The target is a bacterial HTH lysR-type domain-containing protein, or possibly a single domain of it.

Target sequence: MDIPFTLRQIQYFQAAASAGSIAAAAKHMNITPTALALALDELEKQLGLTLILRRKGRGVVLTSDGQRILEKSEDLIGSS

Starting antibody Fv, with heavy chain (HC) and light chain (LC) each numbered sequentially: VH: EVKLLESGPGLVAPSESLSITCTISGFSLTDYPVSWIRQPPGKGLEWLGVIRPDGSTSFNSLFKSRLSITRDNSKSQVFLEMDSLQTDDTAMYYCAKLLPNGTLDYWGQGTSVTVSS VL: EIVMTQSPKFMSTSIGDRVNITCKATQNIFLGFTWYQQKPGQSPQALIFLIFAHRTGVPARFTGSGSGTDFTLTINNVKSEDLADYFCLQSFSSLLTFGSGTKLEIK

The predicted pose of the binder on its target:
Amino acid sequence: MDIPFTLRQIQYFQAAASAGSIAAAAKHMNITPTALALALDELEKQLGLTLILRRKGRGVVLTSDGQRILEKSEDLIGSS
Amino acid sequence: EVKLLESGPGLVAPSESLSITCTISGFSLTDYPVSWIRQPPGKGLEWLGVIRPDGSTSFNSLFKSRLSITRDNSKSQVFLEMDSLQTDDTAMYYCAKLLPNGTLDYWGQGTSVTVSS
Amino acid sequence: EIVMTQSPKFMSTSIGDRVNITCKATQNIFLGFTWYQQKPGQSPQALIFLIFAHRTGVPARFTGSGSGTDFTLTINNVKSEDLADYFCLQSFSSLLTFGSGTKLEIK
Repeated sequence: MDIPFTLRQIQYFQAAASAGSIAAAAKHMNITPTALALALDELEKQLGLTLILRRKGRGVVLTSDGQRILEKSEDLIGSS
Repeated sequence: EVKLLESGPGLVAPSESLSITCTISGFSLTDYPVSWIRQPPGKGLEWLGVIRPDGSTSFNSLFKSRLSITRDNSKSQVFLEMDSLQTDDTAMYYCAKLLPNGTLDYWGQGTSVTVSS
Repeated sequence: EIVMTQSPKFMSTSIGDRVNITCKATQNIFLGFTWYQQKPGQSPQALIFLIFAHRTGVPARFTGSGSGTDFTLTINNVKSEDLADYFCLQSFSSLLTFGSGTKLEIK
């Protein structure tokens, strides 16, 4: 069974969570905000979870599942 | 509505072959893998194998010499075939939809197979 | 092959109790871990996926925890409808493996 997400998708999620916004994360990762948003949408689809809520003017807010995935993803990235 | 339904022979003589059909609705075999699982009476679950959207398969190593999984996408059917049955192959046989996150999300009701002379 | 060692094999408990069921993997399986519930006479159903995530309709009194190789299903405030067999599954490998199962009975 393949892992249901790529390391790149996880890195984009970590950047969004850290920066608090998709736009700031996209700038840091040298991609467009649209490309980062699409990557996060695909990550959520693959996991079957909602990880972030996007509010106009508010940026990125993690769901409880998002916080749990963030915590576990640090082990995943650190190990690879 | 996602549904899976197993249909099998019920009773099989020792050394004969088993053929079970899983008929699905509510999703496409080109979008999601389907796994086969069995459960001997009063015992745990044994994963048998999977067929993926691209047609590739993987099998439990204990059974792979005896197993074949095929499908007919146009009929929304997956087929399990197992050769050289013995009495310890008596079990409930299930098919289940496999999600990208590794969850067996929807299961059929199962079909009972008894191997007896 | 990744072996999942599940314990206990059998547990008898009372309504209102807290129950822990464990699975240990022979190697790191990352997030590829799911708990299943099988009530008498029924097919198994996914309960907790990705170690901690609830499938739709699963009561909050069920929680999944753990990481790497050690995983726990906790049932708080056990109810009579929790009478079932519980199984863990690893899906990190393309060769999926189940734990041996835990039969939960209510005294």

All structures and outcomes below are computational predictions, and none has been tested by experiment.

## Variant 1

HC L99R/LC F30L, applied to the starting design as the first reference, yields a looser predicted binder. In the reference, LC F30 in CDR-L1 rests against the target's helical L76, while HC L99 in CDR-H3 has no consistent contact. The variant cannot be placed reliably on the target, so its contacts are unknown. Leucine preserves hydrophobicity whereas arginine introduces a charge, but their effects cannot be separated here. Neither is kept.

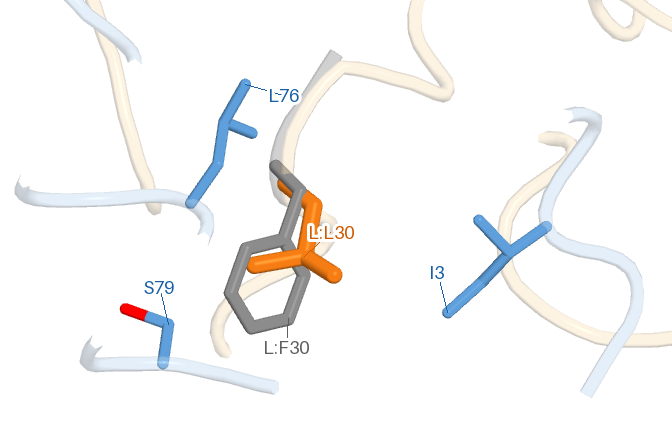
LC F30L near target I3, L76 and S79, with the old side chain gray, the new one orange and the target blue. Here and below, any dashes link polar atoms that lie close in one sampled model; the discussion ignores those that don't recur across predictions.

## Variant 2

For LC F30N/F49D, predicted binding is much lower, and the reference stands. LC F30 covers target L76, and the framework residue LC F49 lies against target L49. No dependable complex emerges after the substitutions. Asparagine and aspartate are both poor partners for leucine, so the loss of nonpolar contact is a plausible cause.

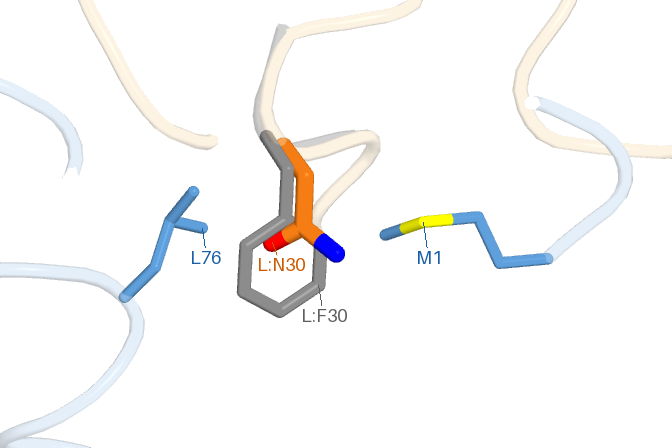
LC F30N with target M1 and L76.

## Variant 3

Relative to the reference, LC L31K/L50F/S94T seems to strongly disfavor complex formation in the model and is discarded. LC L31 ordinarily meets target F5 and I69, LC L50 in CDR-L2 meets target L47 and L49, and LC S94 only grazes target M1. The variant's position is uncertain. Lysine may put a charge into a hydrophobic patch, and phenylalanine may fit poorly in place of leucine, though no single substitution can be blamed.

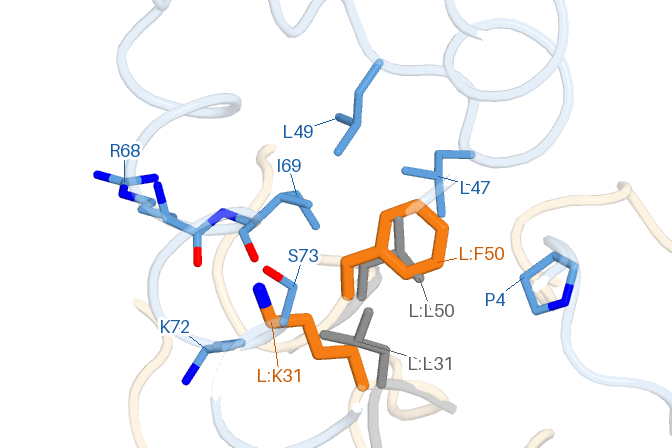
LC L50F and L31K overlaid on the reference pose, with target residues including L47, L49, I69 and K72.

## Variant 4

The predicted binding outlook for LC F52T/S93D is strongly negative, so the reference is unchanged. LC F52 in CDR-L2 spreads across target D65, R68, I69 and K72, while LC S93 makes no lasting contact. The model finds no convincing arrangement for the variant. An aromatic ring can cover both isoleucine and the aliphatic stems of charged residues, a surface that threonine is probably too small to span.

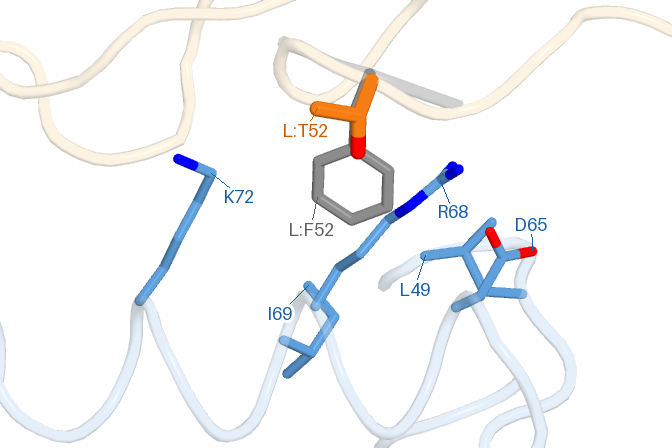
LC F52T overlaid on the reference pose, with target L49, D65, R68, I69 and K72.

## Variant 5

LC L50F/F52I probably impairs binding severely, according to the prediction, and is not retained. The original side chains contact target L47 and L49 and the helix from D65 to K72, respectively, whereas the variant has no well-defined binding mode. Both replacements are hydrophobic, which suggests that shape matters in CDR-L2 as well as polarity.

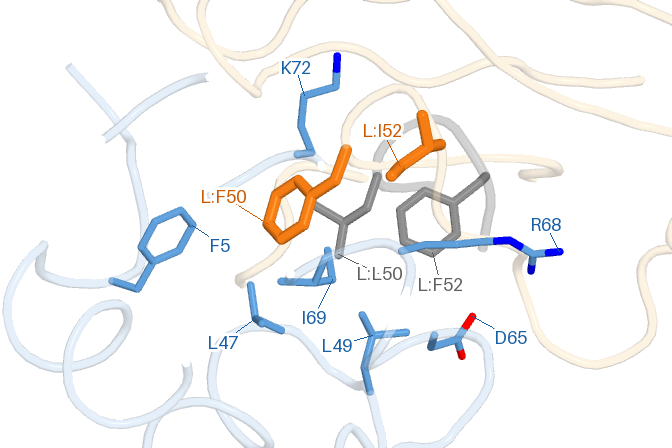
LC F52I and L50F with target residues including L47, L49, R68 and I69.

## Variant 6

HC P100L/N101D, applied to the reference, yields a far looser predicted binder and is set aside. In CDR-H3, HC P100 leans on target Q46. HC N101 forms a main-chain hydrogen bond with Q46, hydrogen bonds to the backbone of target L47 and also packs against that residue. The variant cannot be positioned with confidence. Removing proline may loosen the loop, and aspartate lacks asparagine's side-chain hydrogen bond donor, so either could contribute.

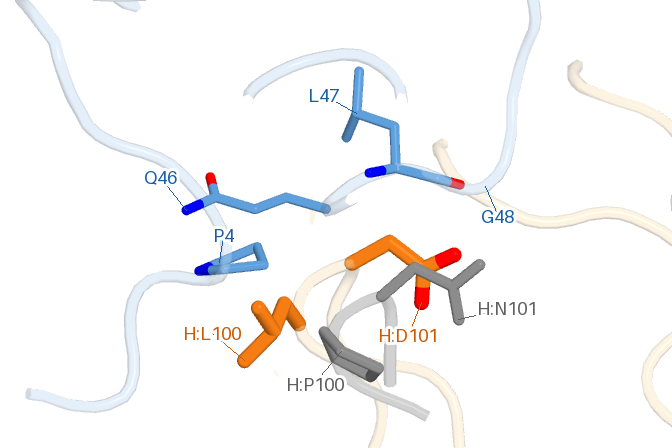
HC N101D and P100L with target P4, Q46, L47 and G48.

## Variant 7

For LC F30L/L31M/L50R, computed binding is much lower, and the reference remains. The original residues contact target L76, F5/I69 and L47/L49, respectively, and no trustworthy complex is obtained once they are replaced. Arginine facing the target's leucines is the most evident chemical mismatch, although the accompanying substitutions prevent a firm attribution.

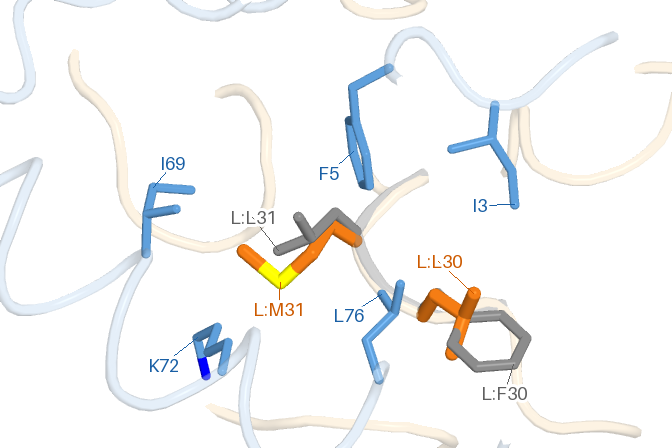
LC L31M and F30L overlaid on the reference pose, with target I3, F5, I69, K72 and L76.

## Variant 8

Relative to the reference, LC F92Y seems to leave predicted complex formation essentially unaffected. Like phenylalanine, tyrosine at this CDR-L3 position lies against target I3, and its backbone now hydrogen bonds to that of target D2. The retained ring may explain the tolerance, but the added bond brings no evident gain. The substitution is not carried forward.

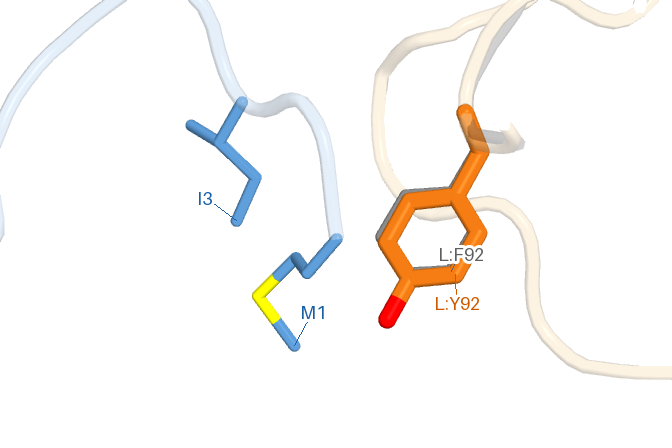
LC F92Y with target M1 and I3.

## Variant 9

The computed binding outlook for LC L50W/S93W is strongly negative, and both substitutions are dropped. LC L50 normally sits against target L47 and L49, while LC S93 has no regular partner. The variant's placement is unresolved. Phenylalanine, arginine and tryptophan at LC position 50 have each accompanied a large loss, consistent with a site fitted to leucine, although none is tested alone.

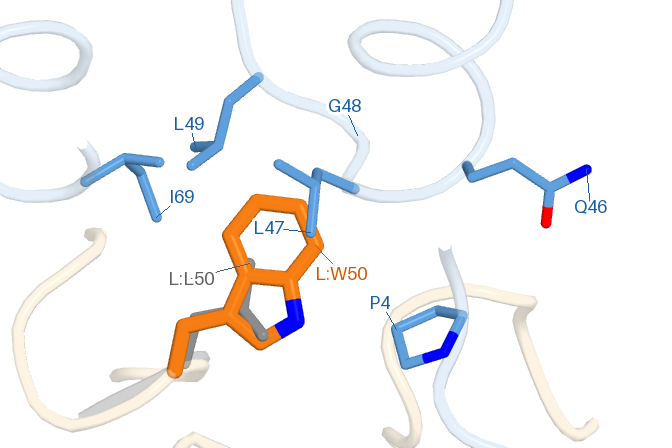
LC L50W overlaid on the reference pose, with target residues including Q46, L47, L49 and I69.

## Variant 10

LC L31I probably improves binding, according to the model, and becomes the reference. Isoleucine retains leucine's contacts with target F5 and I69 and also reaches K72. Its neighbor LC F30, already against target L76, gains contacts with F5, K72 and S73. Since this substitution is made alone, the improvement belongs to it. Moving the branch point closer to the backbone may seat CDR-L1 more snugly against the helix without sacrificing hydrophobicity.

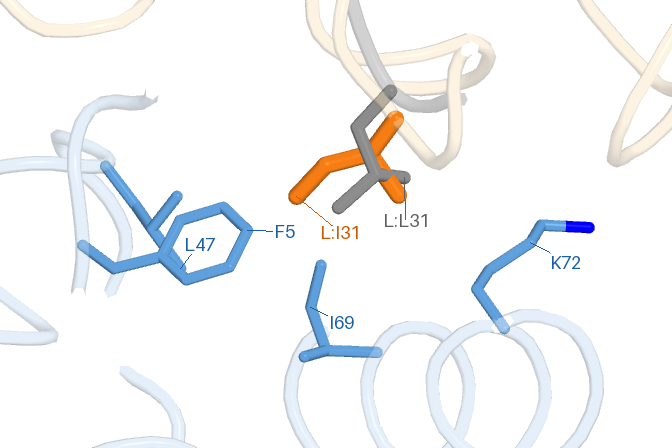
LC L31I with target F5, L47, I69 and K72.

## Variant 11

LC F30W/I31Q/F49D, applied to the new reference, yields a much looser predicted binder and is rejected. It alters the CDR-L1 pair covering target F5, I69, K72, S73 and L76, along with the framework contact to target L49. No reliable complex is available for comparison. Glutamine and aspartate bring polar groups to nonpolar surfaces, and tryptophan adds bulk, any of which could be costly.

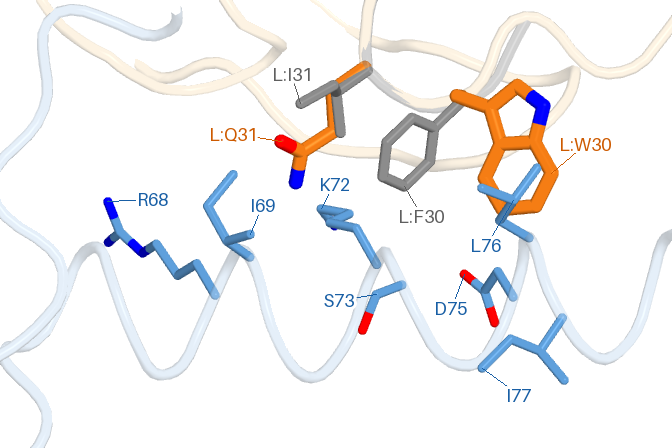
LC F30W and I31Q overlaid on the reference pose, with target residues including I69, K72, S73 and L76.

## Variant 12

For HC R52K with LC F52I/S94H, predicted binding is far lower, so the reference holds. In the reference, HC R52 in CDR-H2 forms a salt bridge with target D2, which LC S94 only brushes. LC F52 contacts target L49 and the helix from D65 to K72. The variant's binding mode is uncertain. Lysine keeps the charge but has less reach than arginine, and loss of the LC F52 ring again coincides with a large decline, though the cause is not isolated.

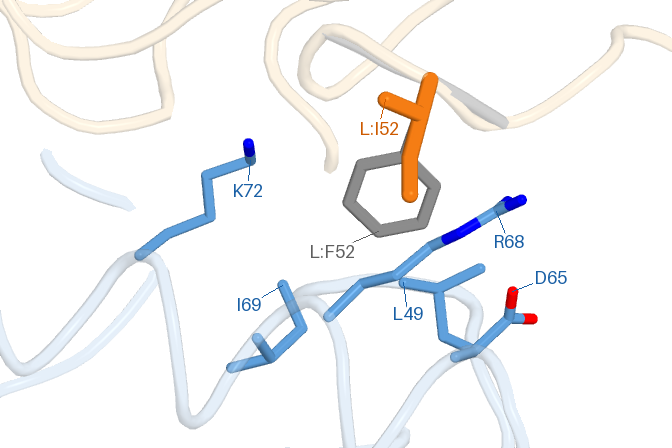
LC F52I overlaid on the reference pose, with target L49, D65, R68, I69 and K72.

## Variant 13

Relative to the reference, LC H54R seems to leave complex formation about the same in the prediction. Neither histidine nor arginine at this CDR-L2 position engages the target consistently, which probably explains the tolerance. Elsewhere, LC F92 loses a contact with target M1 at no apparent cost. The substitution is not adopted.

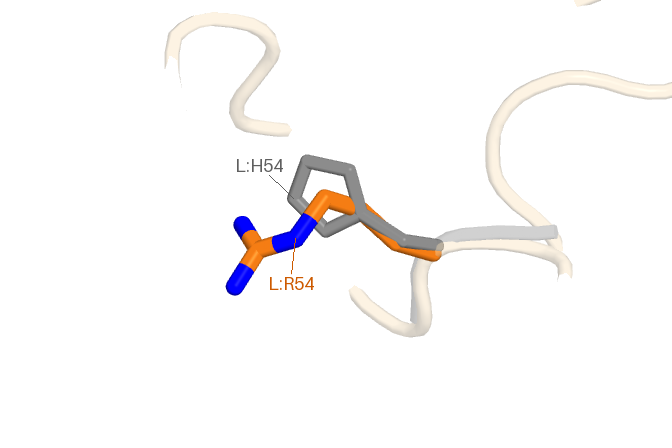
LC H54R, with no target residue near enough to be drawn.

## Variant 14

The predicted binding outlook for HC P33A with LC F30L/F92P is positive, and this variant becomes the reference. HC position 33, in CDR-H1, has no persistent contact before or after. LC L30 exchanges phenylalanine's packing against target F5, K72, S73 and L76 for contacts with M1 and S79 and a backbone hydrogen bond to K72. LC P92 keeps target I3 but gives up M1. LC I31 shifts from target F5 to L76, while HC P100 and N101 lose their respective packing and backbone bond with target Q46.

These changes suggest a modest repositioning of the antibody, but do not identify which substitution helps. LC F30L also occurs in the weaker variants 1 and 7, so those losses may stem from its companions, or its effect may depend on context.

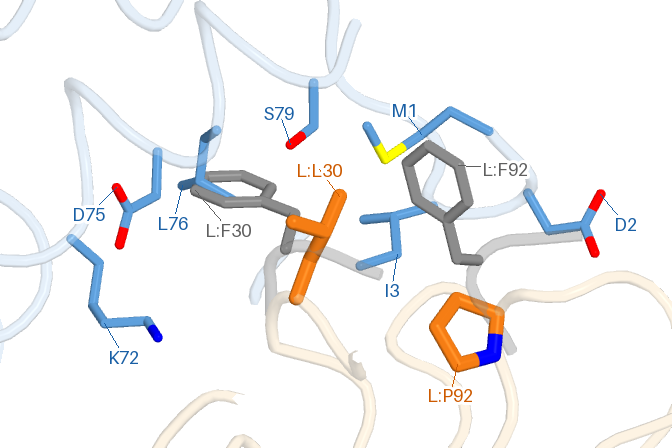
LC F30L and F92P with target residues including M1, I3, K72, L76 and S79.

## Variant 15

LC L95E probably makes little difference to predicted binding and is not kept. Neither side chain at this CDR-L3 position maintains contact with the target, so the new charge presumably has little to attract or repel there.

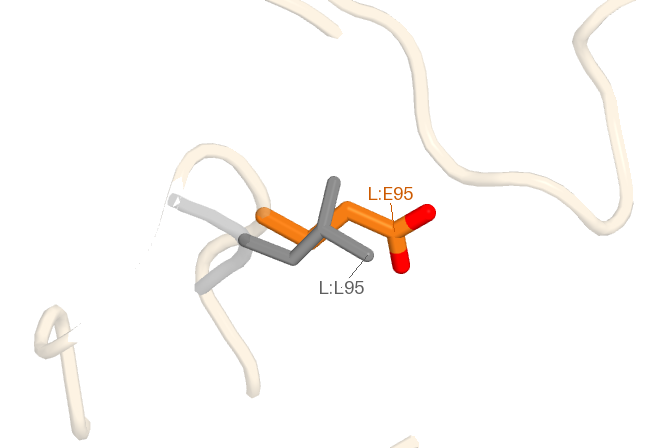
LC L95E, with no target residue within drawing range.

## Variant 16

LC G32M/F33L, applied to the reference, yields a tighter predicted binder and is carried forward. LC G32 in CDR-L1 only skims target I3, whereas methionine packs against target P4. LC position 33 has no stable contact in either form. Nearby, LC N28 gains a hydrogen bond to target S79, LC L30 contacts L76, and LC I31 contacts K72. Methionine plausibly fills space left empty by glycine, although LC F33L may contribute by adjusting the loop from within.

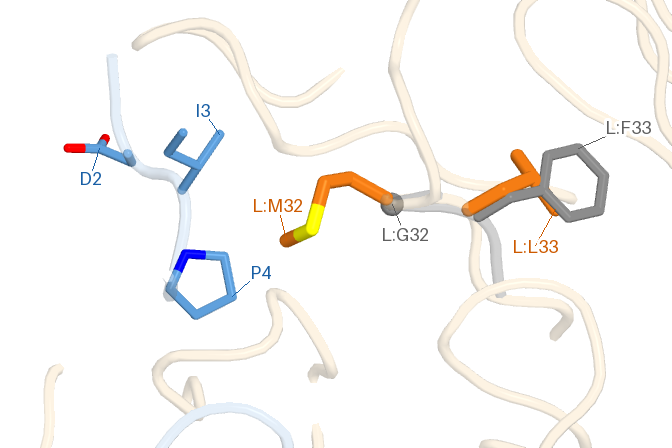
LC G32M and F33L with target D2, I3 and P4.

## The resulting design

Variant 16 is the best design overall, with a confidently modelled interface and far better predicted binding than the start. It carries HC P33A and LC F30L/L31I/G32M/F33L/F92P.

Final sequence: VH: EVKLLESGPGLVAPSESLSITCTISGFSLTDYAVSWIRQPPGKGLEWLGVIRPDGSTSFNSLFKSRLSITRDNSKSQVFLEMDSLQTDDTAMYYCAKLLPNGTLDYWGQGTSVTVSS VL: EIVMTQSPKFMSTSIGDRVNITCKATQNILIMLTWYQQKPGQSPQALIFLIFAHRTGVPARFTGSGSGTDFTLTINNVKSEDLADYFCLQSPSSLLTFGSGTKLEIK

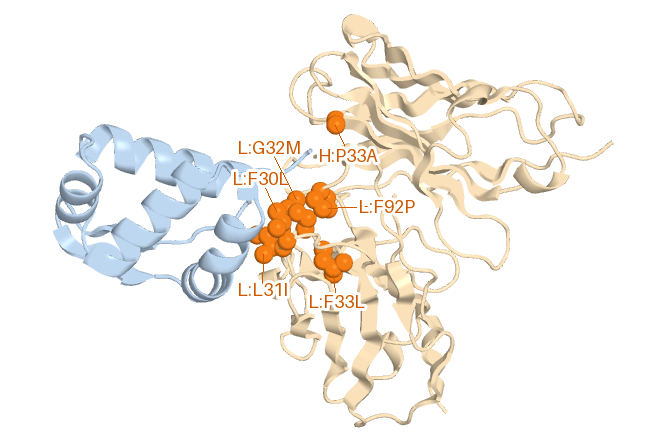
The final complex, with the target pale blue, the binder pale orange and side chains that differ from the start as orange spheres.

The predictions favor a largely hydrophobic light-chain surface. In CDR-L1, this means isoleucine at position 31 against target F5, K72 and L76, a nonpolar residue at 30 against L76, and methionine at 32 against P4. Only the isoleucine's benefit is shown in isolation. The target's L47/L49 patch appears suited to LC L50, with LC F49 also covering L49. The helix from D65 to K72 appears to prefer the flat ring of LC F52, with LC I51 alongside K72.

Polar contacts complete the modelled interface. HC R52 pairs with target D2, HC N101 bonds to the backbone of target L47, and LC N28 bonds to target S79. The backbones of LC G66 and P92 engage target K72 and D2, respectively, and LC position 92 accommodates aromatic residues or proline.

The predictions argue against polar or charged replacements at LC positions 30, 31, 49 and 50, larger side chains at LC 50, removal of the LC F52 ring, and disturbance of HC P100/N101. These cautions all rest on combined substitutions. Changes at LC 54 and 95, which make no lasting contact with the target, offer no predicted gain.